Scientist: The target is a response regulatory domain-containing protein from Massilia.

Target sequence: MDDHGQALPPRRPGRADPHLAEGRGPQGLGLRLPARRIVLKRILLVEDDPAVSYILQRYLEKAGFAVLAAGGGKEALDLFASSSIDLVVTDFRMPGMNGEELLFALRTRHPALPALIVSAYANELSLRIPGVPVLSKPVDAEALADLVNNLLLDAATVAMNKADSAG

Starting binder sequence: QEEEEEEEEEFRRLRREFQAVLAELYRLIAKYKDSGGGSYRELKKKFDELLDAFLDADNKESLEELYEKARRLLRELQ

Co-folded model of the target and the binder:
Amino acid sequence: MDDHGQALPPRRPGRADPHLAEGRGPQGLGLRLPARRIVLKRILLVEDDPAVSYILQRYLEKAGFAVLAAGGGKEALDLFASSSIDLVVTDFRMPGMNGEELLFALRTRHPALPALIVSAYANELSLRIPGVPVLSKPVDAEALADLVNNLLLDAATVAMNKADSAG
Amino acid sequence: QEEEEEEEEEFRRLRREFQAVLAELYRLIAKYKDSGGGSYRELKKKFDELLDAFLDADNKESLEELYEKARRLLRELQ
């Protein structure tokens, strides 16, 4: 209980993942139901080189993400408007709209949108947008997957802390 | 500990080099798409198998074997 007798938001029964929270017999075949729905985190991948896009999409899919791929800023904006997106991976240099301009536009609607930029010129970039790490090309797929996981975890932790503080 | 860090850096370096070869293979194979032949389907299948194996490789020796296989395919297409 806090100072005002307000409890932290109670953990509702049945809201925890029953398979993780129960601590029952660890490998009992009859204890698991096969029909569970798993909602994958959705990554918007913005990359104008089709070869790079295809390879990175496969990396992210193997890492357990759903991926929507866009070849440029306009397509990325259209996909974002019509789909639920948890994180954006964007190339910096793209015809028309660069990756930073794209992220500013996306964050108008979702100010805390997790994102990262990929660039061949990472050491020369001076970004104005806060909280956006930059990976050098050529992208190391393991480094990409790790960074995406960490950004999503950080976003989830911040959301949890804000909910607790508001109580 | 220092040896483990050097081994991991070599593994990551080889992965980056391999990834570059895969990107070049993708571009070369894409040229066969307009030919509309069984060659494209066979090459794309080989590429996808290489890519999937690359993603699953967890040690330097298996990665090096796959890398040489990818380099041979690249030479055949050039």
């Amino acid at each position: 209980m806090d100072d005002h007798g307000q409890a932290l938001p109670p953990r509702r029964p049945g809201r925890a993942d029953p398979h993780l929270a129960e601590g029952r017999g660890p490998q009992g075949l009859g204890l698991r139901l096969p029909a569970r729905r798993i909602v994958l985190k959705r990554i918007l991948l913005v990359e104008d080189d089709p070869a790079v896009s295809y390879i990175l999409q496969r990396y992210l899919e193997k890492a357990g993400f759903a991926v929507l791929a866009a070849g440029g800023g306009k397509e990325a904006l259209d996909l974002f408007a019509s789909s639920s997106i948890d994180l954006v991976v964007t190339d910096f240099r793209m015809p028309g709209m660069n990756g930073e301009e794209l992220l500013f536009a996306l964050r108008t609607r979702h100010p805390a949108l997790p994102a990262l930029i990929v660039s061949a010129y990472a050491n020369e970039l001076s970004l104005r947008i806060p909280g956006v790490p930059v990976l050098s090309k050529p992208v190391d797929a393991e480094a990409l997957a790790d960074l995406v996981n960490n950004l999503l975890l950080d976003a989830a932790t911040v959301a949890m802390n804000k909910a607790d503080s508001a109580g | 500990q220092e040896e483990e860090e050097e081994e991991e850096e070599e593994f990551r370096r080889l992965r980056r080099e391999f990834q570059a070869v895969l990107a070049e293979l993708y571009r070369l194979i894409a040229k066969y798409k307009d030919s509309g032949g069984g060659s494209y389907r066979e090459l794309k299948k080989k590429f996808d198998e290489l890519l999937d194996a690359f993603l699953d490789a967890d040690n330097k020796e298996s990665l090096e074997e796959l890398y040489e296989k990818a380099r041979r395919l690249l030479r055949e297409l050039q």

All structures and binding outcomes here are predictions from modelled complexes, not measurements.

What happens in the first round, with binder Tyr26 to Phe and Leu51 to Arg?

Colleague: Computed binding drops sharply. In the starting design, our baseline, Tyr26 rests against target Pro50, Ala51 and Tyr54, and Leu51 against target Tyr54, Ile55 and Arg58. The variant cannot be placed reliably, but arginine plausibly suits neither a hydrophobic patch nor a positive neighbor.

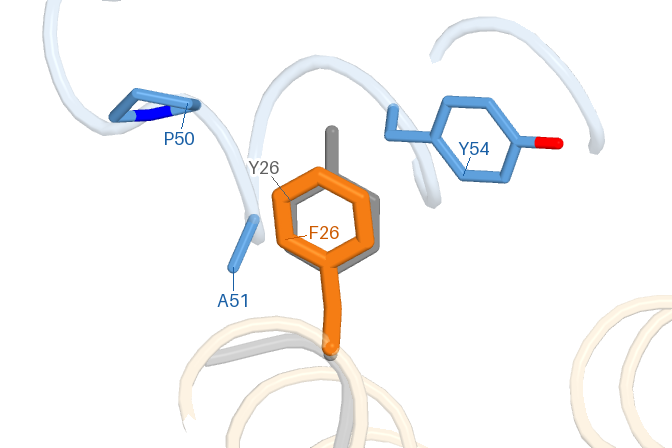
Tyr26 to Phe, overlaid on the earlier pose, with the old side chain gray, the new orange, and target Pro50, Ala51 and Tyr54 blue. In every panel, a dashed line is a polar contact in that particular model; only those that persist from model to model count as bonds in the text.

Scientist: What about binder Tyr26 to Met, Lys44 to Met and Asp56 to Tyr?

Colleague: That is predicted to bind far worse than the baseline. Met26 touches target Ala51 and Ile55, leaving Pro50 and Tyr54. Lys44's hydrogen bond to target Tyr54 and Asp56's salt bridge to target Lys62 both give way to simple packing, which may be poor compensation.

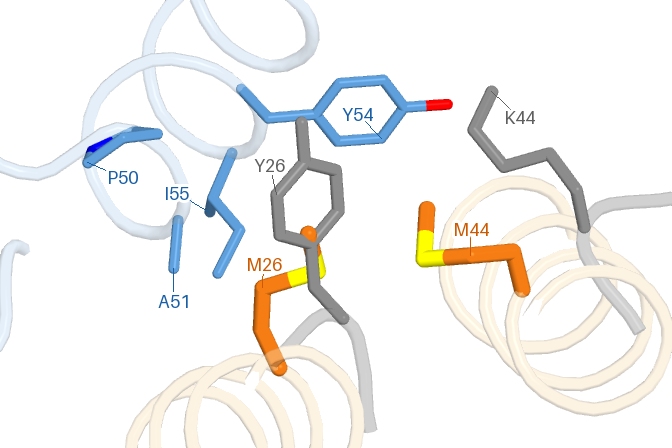
Tyr26 to Met and Lys44 to Met, with target Pro50, Ala51, Tyr54 and Ile55.

Scientist: And Leu22 to Ile, Phe54 to Ala and Leu55 to Ile in the binder?

Colleague: Computed binding is essentially unchanged, so the baseline stays. Ile22 sits more firmly against target Ile55, and the binder's new Ile55 still meets target Arg58, Tyr59 and Lys62. Ala54 loses touch with target Tyr59, so gains and losses may cancel.

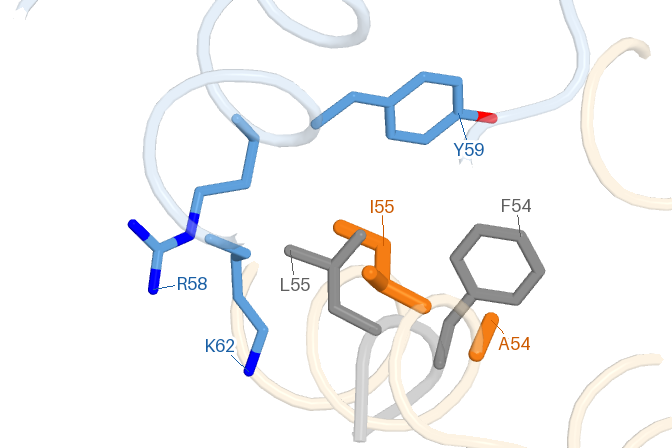
Leu55 to Ile and Phe54 to Ala, with target Arg58, Tyr59 and Lys62.

Scientist: How does the binder fare with Tyr26 to Phe and Ala30 to Leu?

Colleague: The modelled interface improves, and this becomes the baseline. On the first helix, Phe26 keeps target Ala51 and Tyr54 while releasing Pro50, and Leu30 reaches Ala51, where alanine made no lasting contact. Binder Phe47 also gains target Ile55, though the second helix loses some packing elsewhere. Added nonpolar coverage may explain the gain, and Phe26's presence here points to Arg51 as the first round's problem.

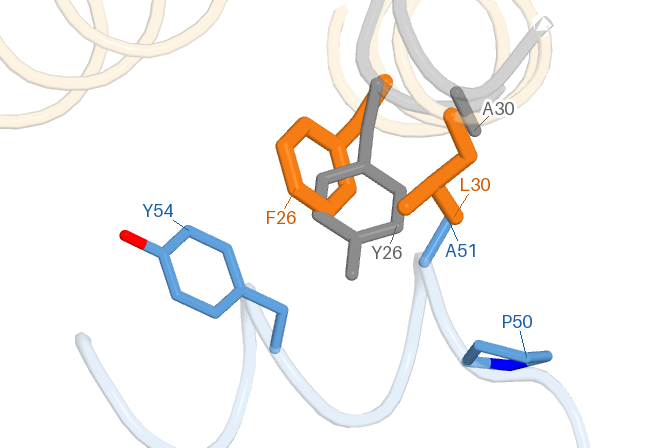
Tyr26 to Phe and Ala30 to Leu, with target Pro50, Ala51 and Tyr54.

Scientist: From there, what do binder Arg16 to Tyr, Asp48 to Met and Phe54 to Tyr do?

Colleague: They are expected to reduce affinity greatly. Tyr16 settles against target Pro138, but Met48 merely touches target Tyr54, giving up aspartate's hydrogen bond to it and salt bridge to target Arg58. Binder Tyr54 only grazes target Tyr59, and binder Gln19 and Lys44 lose hydrogen bonding too. The eroded polar network is a likely cause.

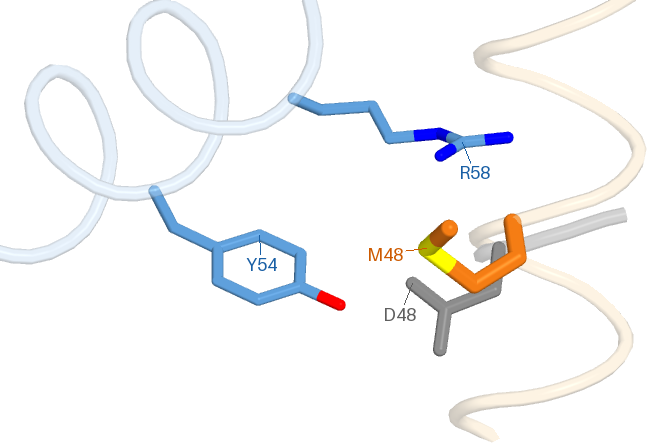
Asp48 to Met, with target Tyr54 and Arg58.

Scientist: Suppose the binder takes Arg15 to Tyr, Asp52 to Asn and Leu55 to Glu.

Colleague: The set is computed to be strongly unfavorable. Tyr15 loses the salt bridge to target Asp140, and Asn52 holds target Arg58 by a hydrogen bond in place of a salt bridge. Glu55 pairs with target Lys62 but brings charge beside target Tyr59, which loses its packing with binder Gln19 and Phe54. The new pairing apparently cannot cover these losses.

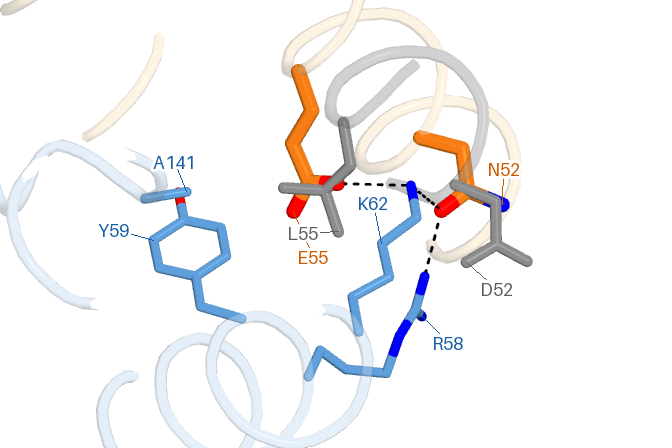
Leu55 to Glu and Asp52 to Asn, with target Arg58, Tyr59 and Lys62.

Scientist: What comes of binder Gln19 to Asn, Phe26 to Trp and Lys44 to Phe?

Colleague: Predicted binding is much worse, with no dependable placement. In the baseline, Gln19 hydrogen bonds to target Tyr59 and the Val139 backbone, and Lys44 to target Tyr54. Asparagine may be too short, phenylalanine cannot donate that bond, and tryptophan may crowd target Ala51 and Tyr54.

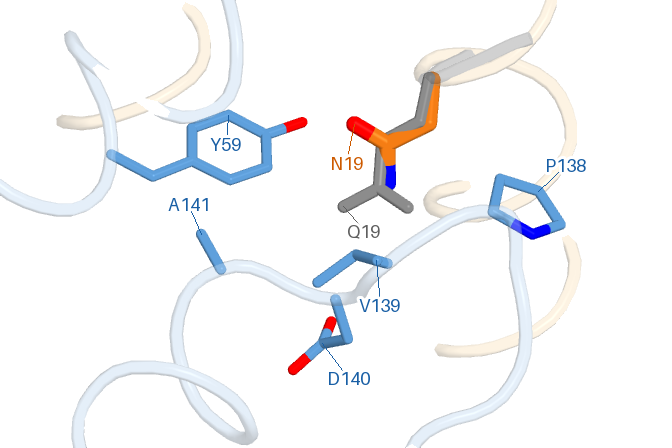
Gln19 to Asn, overlaid on the earlier pose, with target Tyr59, Pro138 and Val139.

Scientist: How about Arg16 to Tyr, Asp48 to Tyr and Leu55 to Glu on the binder?

Colleague: Computed binding again falls steeply, and the new contacts are uncertain. Arg16 only brushes target Pro138 in the baseline, so suspicion falls more on removing Asp48's bonds to target Tyr54 and Arg58, and on putting charge where Leu55 lies against target Tyr59 and Lys62.

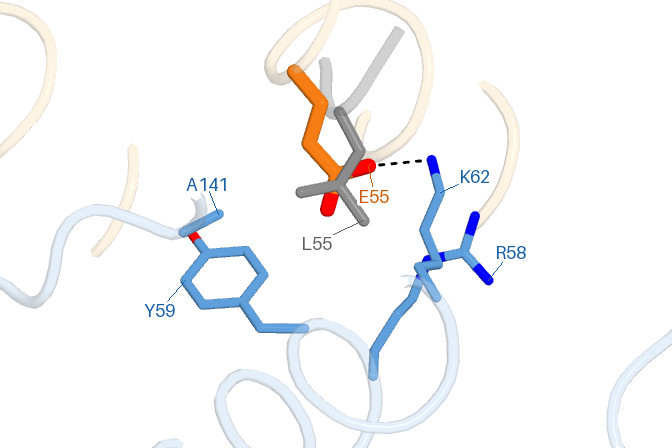
Leu55 to Glu, with target Arg58, Tyr59, Lys62 and Ala141.

Scientist: The next round has binder Arg15 to Ser, Phe47 to Ile and Leu51 to Glu.

Colleague: A large loss of affinity is expected, and no clear binding arrangement emerges. Serine cannot keep Arg15's salt bridge to target Asp140, and isoleucine lacks the ring that covers target Tyr54 and Ile55. Glu51 could in principle pair with target Arg58, but leucine's nonpolar contact there may matter more.

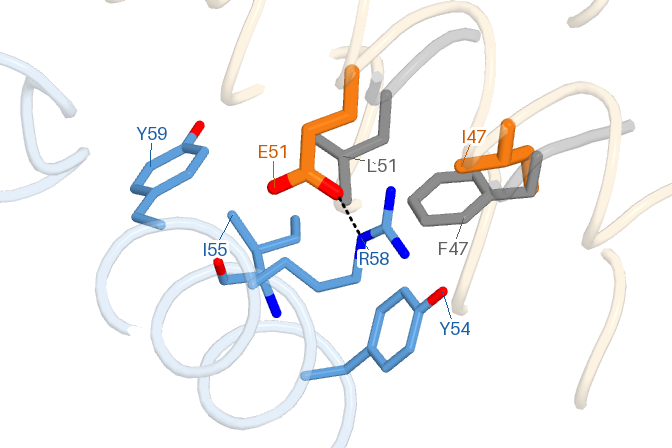
Leu51 to Glu and Phe47 to Ile, with target Tyr54, Ile55, Arg58 and Tyr59.

Scientist: And binder Gln19 to His, Arg27 to Tyr and Asp48 to Trp?

Colleague: This variant is predicted to bind far worse and has no trustworthy pose. It replaces Gln19, which bonds to target Tyr59 and Val139, and removes the charges linking Arg27 to target Asp49 and Asp48 to target Arg58. Their separate costs cannot be untangled.

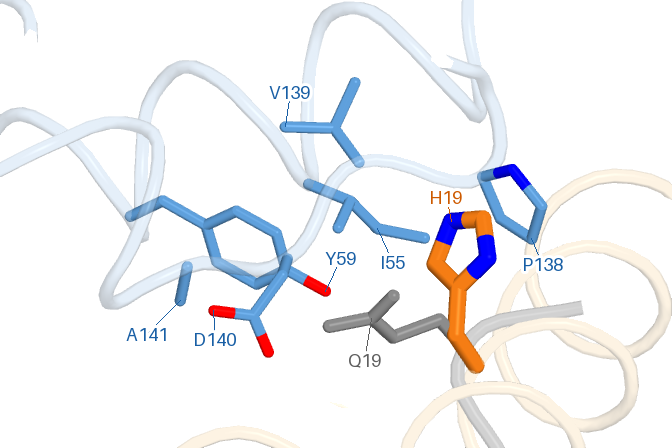
Gln19 to His, overlaid on the earlier pose, with target Ile55, Tyr59, Pro138 and Val139.

Scientist: What follows from binder Arg16 to Lys, Phe26 to His and Phe47 to Thr?

Colleague: The modelled interface deteriorates badly, leaving the contacts unresolved. Lysine is a mild change near target Pro138. More probably, the smaller, more polar residues fail to replace the phenylalanines that together cover target Ala51, Tyr54 and Ile55.

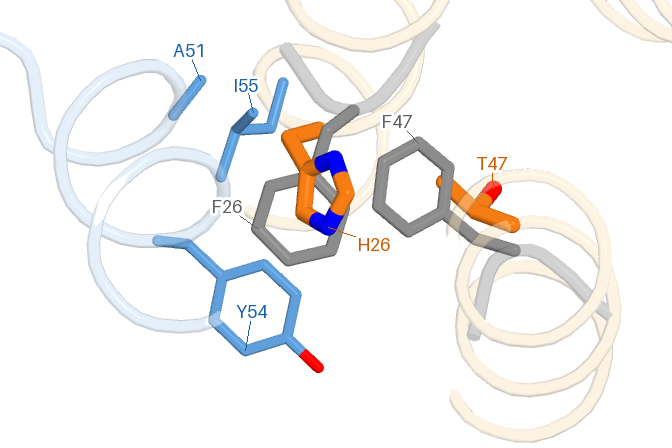
Phe26 to His and Phe47 to Thr, with target Ala51, Tyr54 and Ile55.

Scientist: Consider Arg15 to Leu, Leu22 to Asp and Phe54 to Pro in the binder.

Colleague: Those substitutions are computed to be highly unfavorable, with no convincing fit. Leu15 cannot form a salt bridge to target Asp140, and Asp22 puts charge near the target's hydrophobic Ile55. Proline removes the ring beside target Tyr59 and may also distort the binder's second helix.

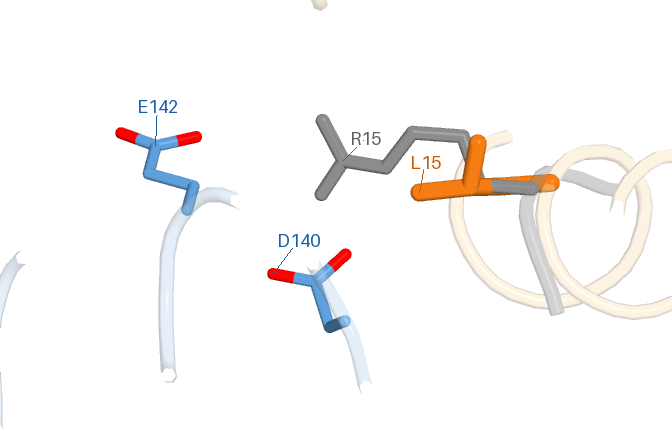
Arg15 to Leu, overlaid on the earlier pose, with target Asp140 and Glu142.

Scientist: What about binder Phe26 to Trp, Leu51 to Asn and Asp52 to Ala?

Colleague: Computed binding goes far down, and the binder's position is unclear. In the baseline, Leu51 leans on target Arg58 while Asp52 pairs with its charge, so both supports probably weaken together. Tryptophan may again be too bulky beside target Ala51 and Tyr54.

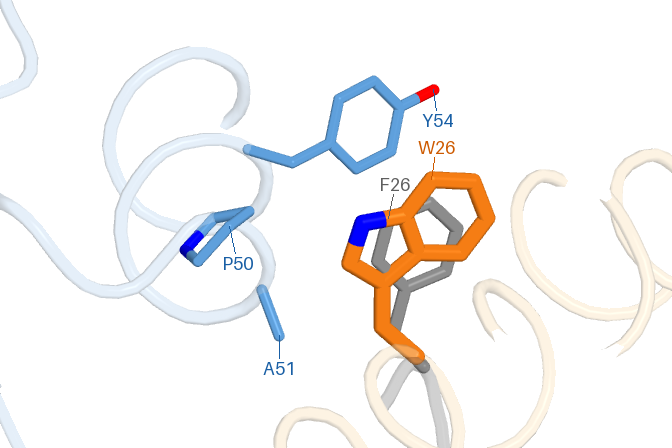
Phe26 to Trp, overlaid on the earlier pose, with target Pro50, Ala51 and Tyr54.

Scientist: And binder Arg27 to Glu with Asp48 to Ile?

Colleague: That pair is expected to reduce affinity severely. Without a reliable pose, I can only infer that Glu27 repels target Asp49, arginine's former partner, while Ile48 forfeits the polar bonds to target Tyr54 and Arg58. The baseline remains the design with Phe26 and Leu30.

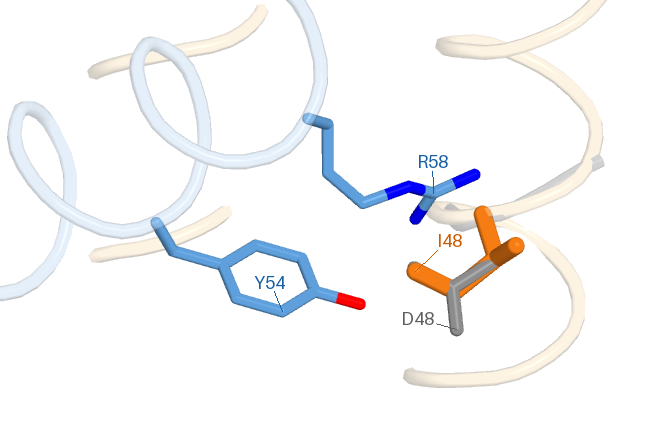
Asp48 to Ile, overlaid on the earlier pose, with target Tyr54 and Arg58.

Scientist: How do binder Gln19 to Phe, Arg27 to Ser and Asp52 to Asn compare?

Colleague: The design is predicted to bind better, and all three enter the baseline. Phe19 trades glutamine's hydrogen bonds for a seat among target Ile55, Leu56, Tyr59, Pro138 and Val139, between a helix and a loop. Binder Leu22 also closes onto target Ile55. Ser27 gives up the salt bridge to target Asp49, and Asn52 has just a hydrogen bond to target Arg58. Burying the ring plausibly outweighs the lost charge pairs, though no variant isolates it.

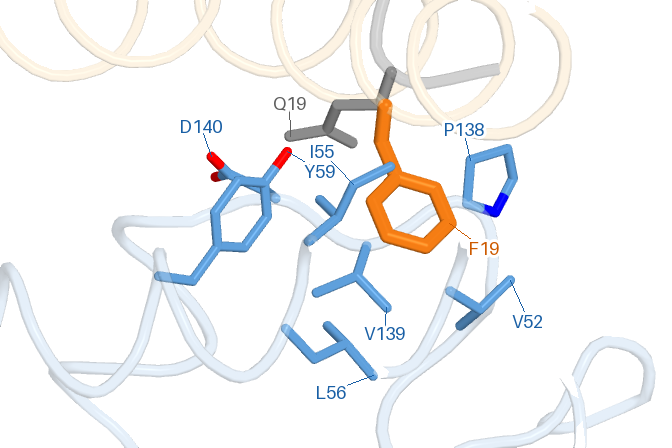
Gln19 to Phe, with target Ile55, Leu56, Tyr59, Pro138 and Val139.

Scientist: What happens with binder Ala20 to Ile, Ala23 to Val and Phe54 to His?

Colleague: Together they are expected to enhance affinity, so they are kept. Ile20 reaches target Pro138, where alanine had no stable contact, and Val23 nestles against target Val52 and Ile55, which alanine only skimmed. His54 preserves the ring contact with target Tyr59, and binder Leu51 regains target Ile55. The larger nonpolar side chains probably fill gaps along the first helix.

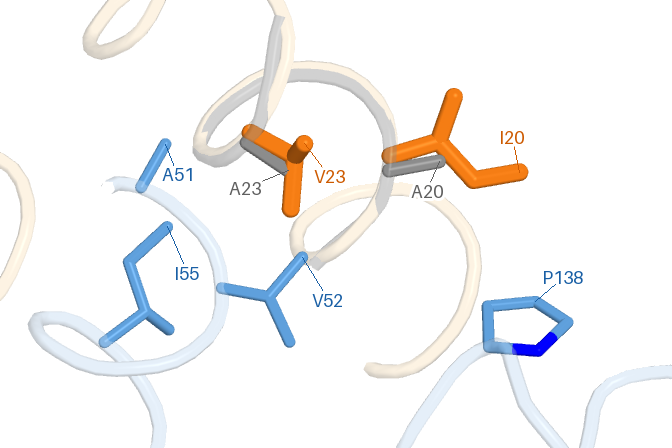
Ala23 to Val and Ala20 to Ile, with target Ala51, Val52, Ile55 and Pro138.

Scientist: Which design is best overall?

Colleague: This one, predicted to bind far better than the start, with a confidently modelled interface. Its new residues are Phe19, Ile20, Val23, Phe26, Ser27, Leu30, Asn52 and His54.

Final binder sequence: QEEEEEEEEEFRRLRREFFIVLVELFSLILKYKDSGGGSYRELKKKFDELLNAHLDADNKESLEELYEKARRLLRELQ

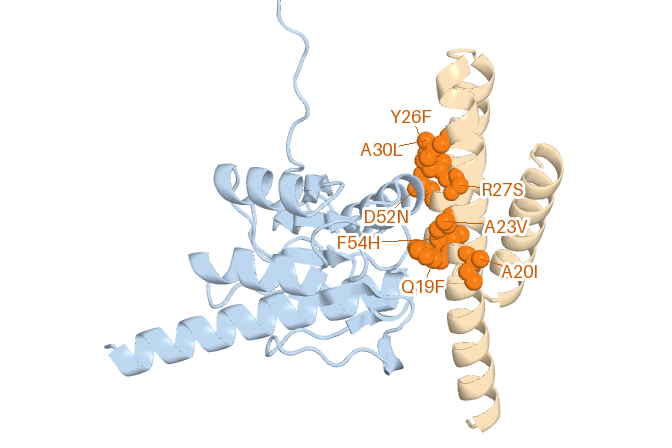
The whole final complex, with the target pale blue, the binder pale orange, and side chains that differ from the start as orange spheres.

Scientist: So what does this target want from a binder?

Colleague: The predictions favor a hydrophobic face on the binder's first helix. That means Phe19 between target Tyr59 and the Pro138 loop, aliphatic residues at 20, 22, 23 and 30, and Phe26 against target Ala51 and Tyr54. On the second helix, they favor nonpolar Phe47, Leu51 and leucine or isoleucine at 55, along the target helix from Tyr54 to Lys62.

Around that core, they favor keeping polar partners: binder Arg15 for target Asp140 and Glu142, Lys44 for target Tyr54, Asp48 for target Tyr54 and Arg58, and Asp56 for target Lys62. The salt bridges from binder positions 27 and 52 appear dispensable, and position 54 can take histidine or alanine.

Since the substitutions come in groups, the warnings are inferences. The predictions argue against replacing binder Asp48 or Arg15, putting polar or charged residues at 22, 47, 51 or 55, enlarging Phe26 to tryptophan, and placing proline within a helix.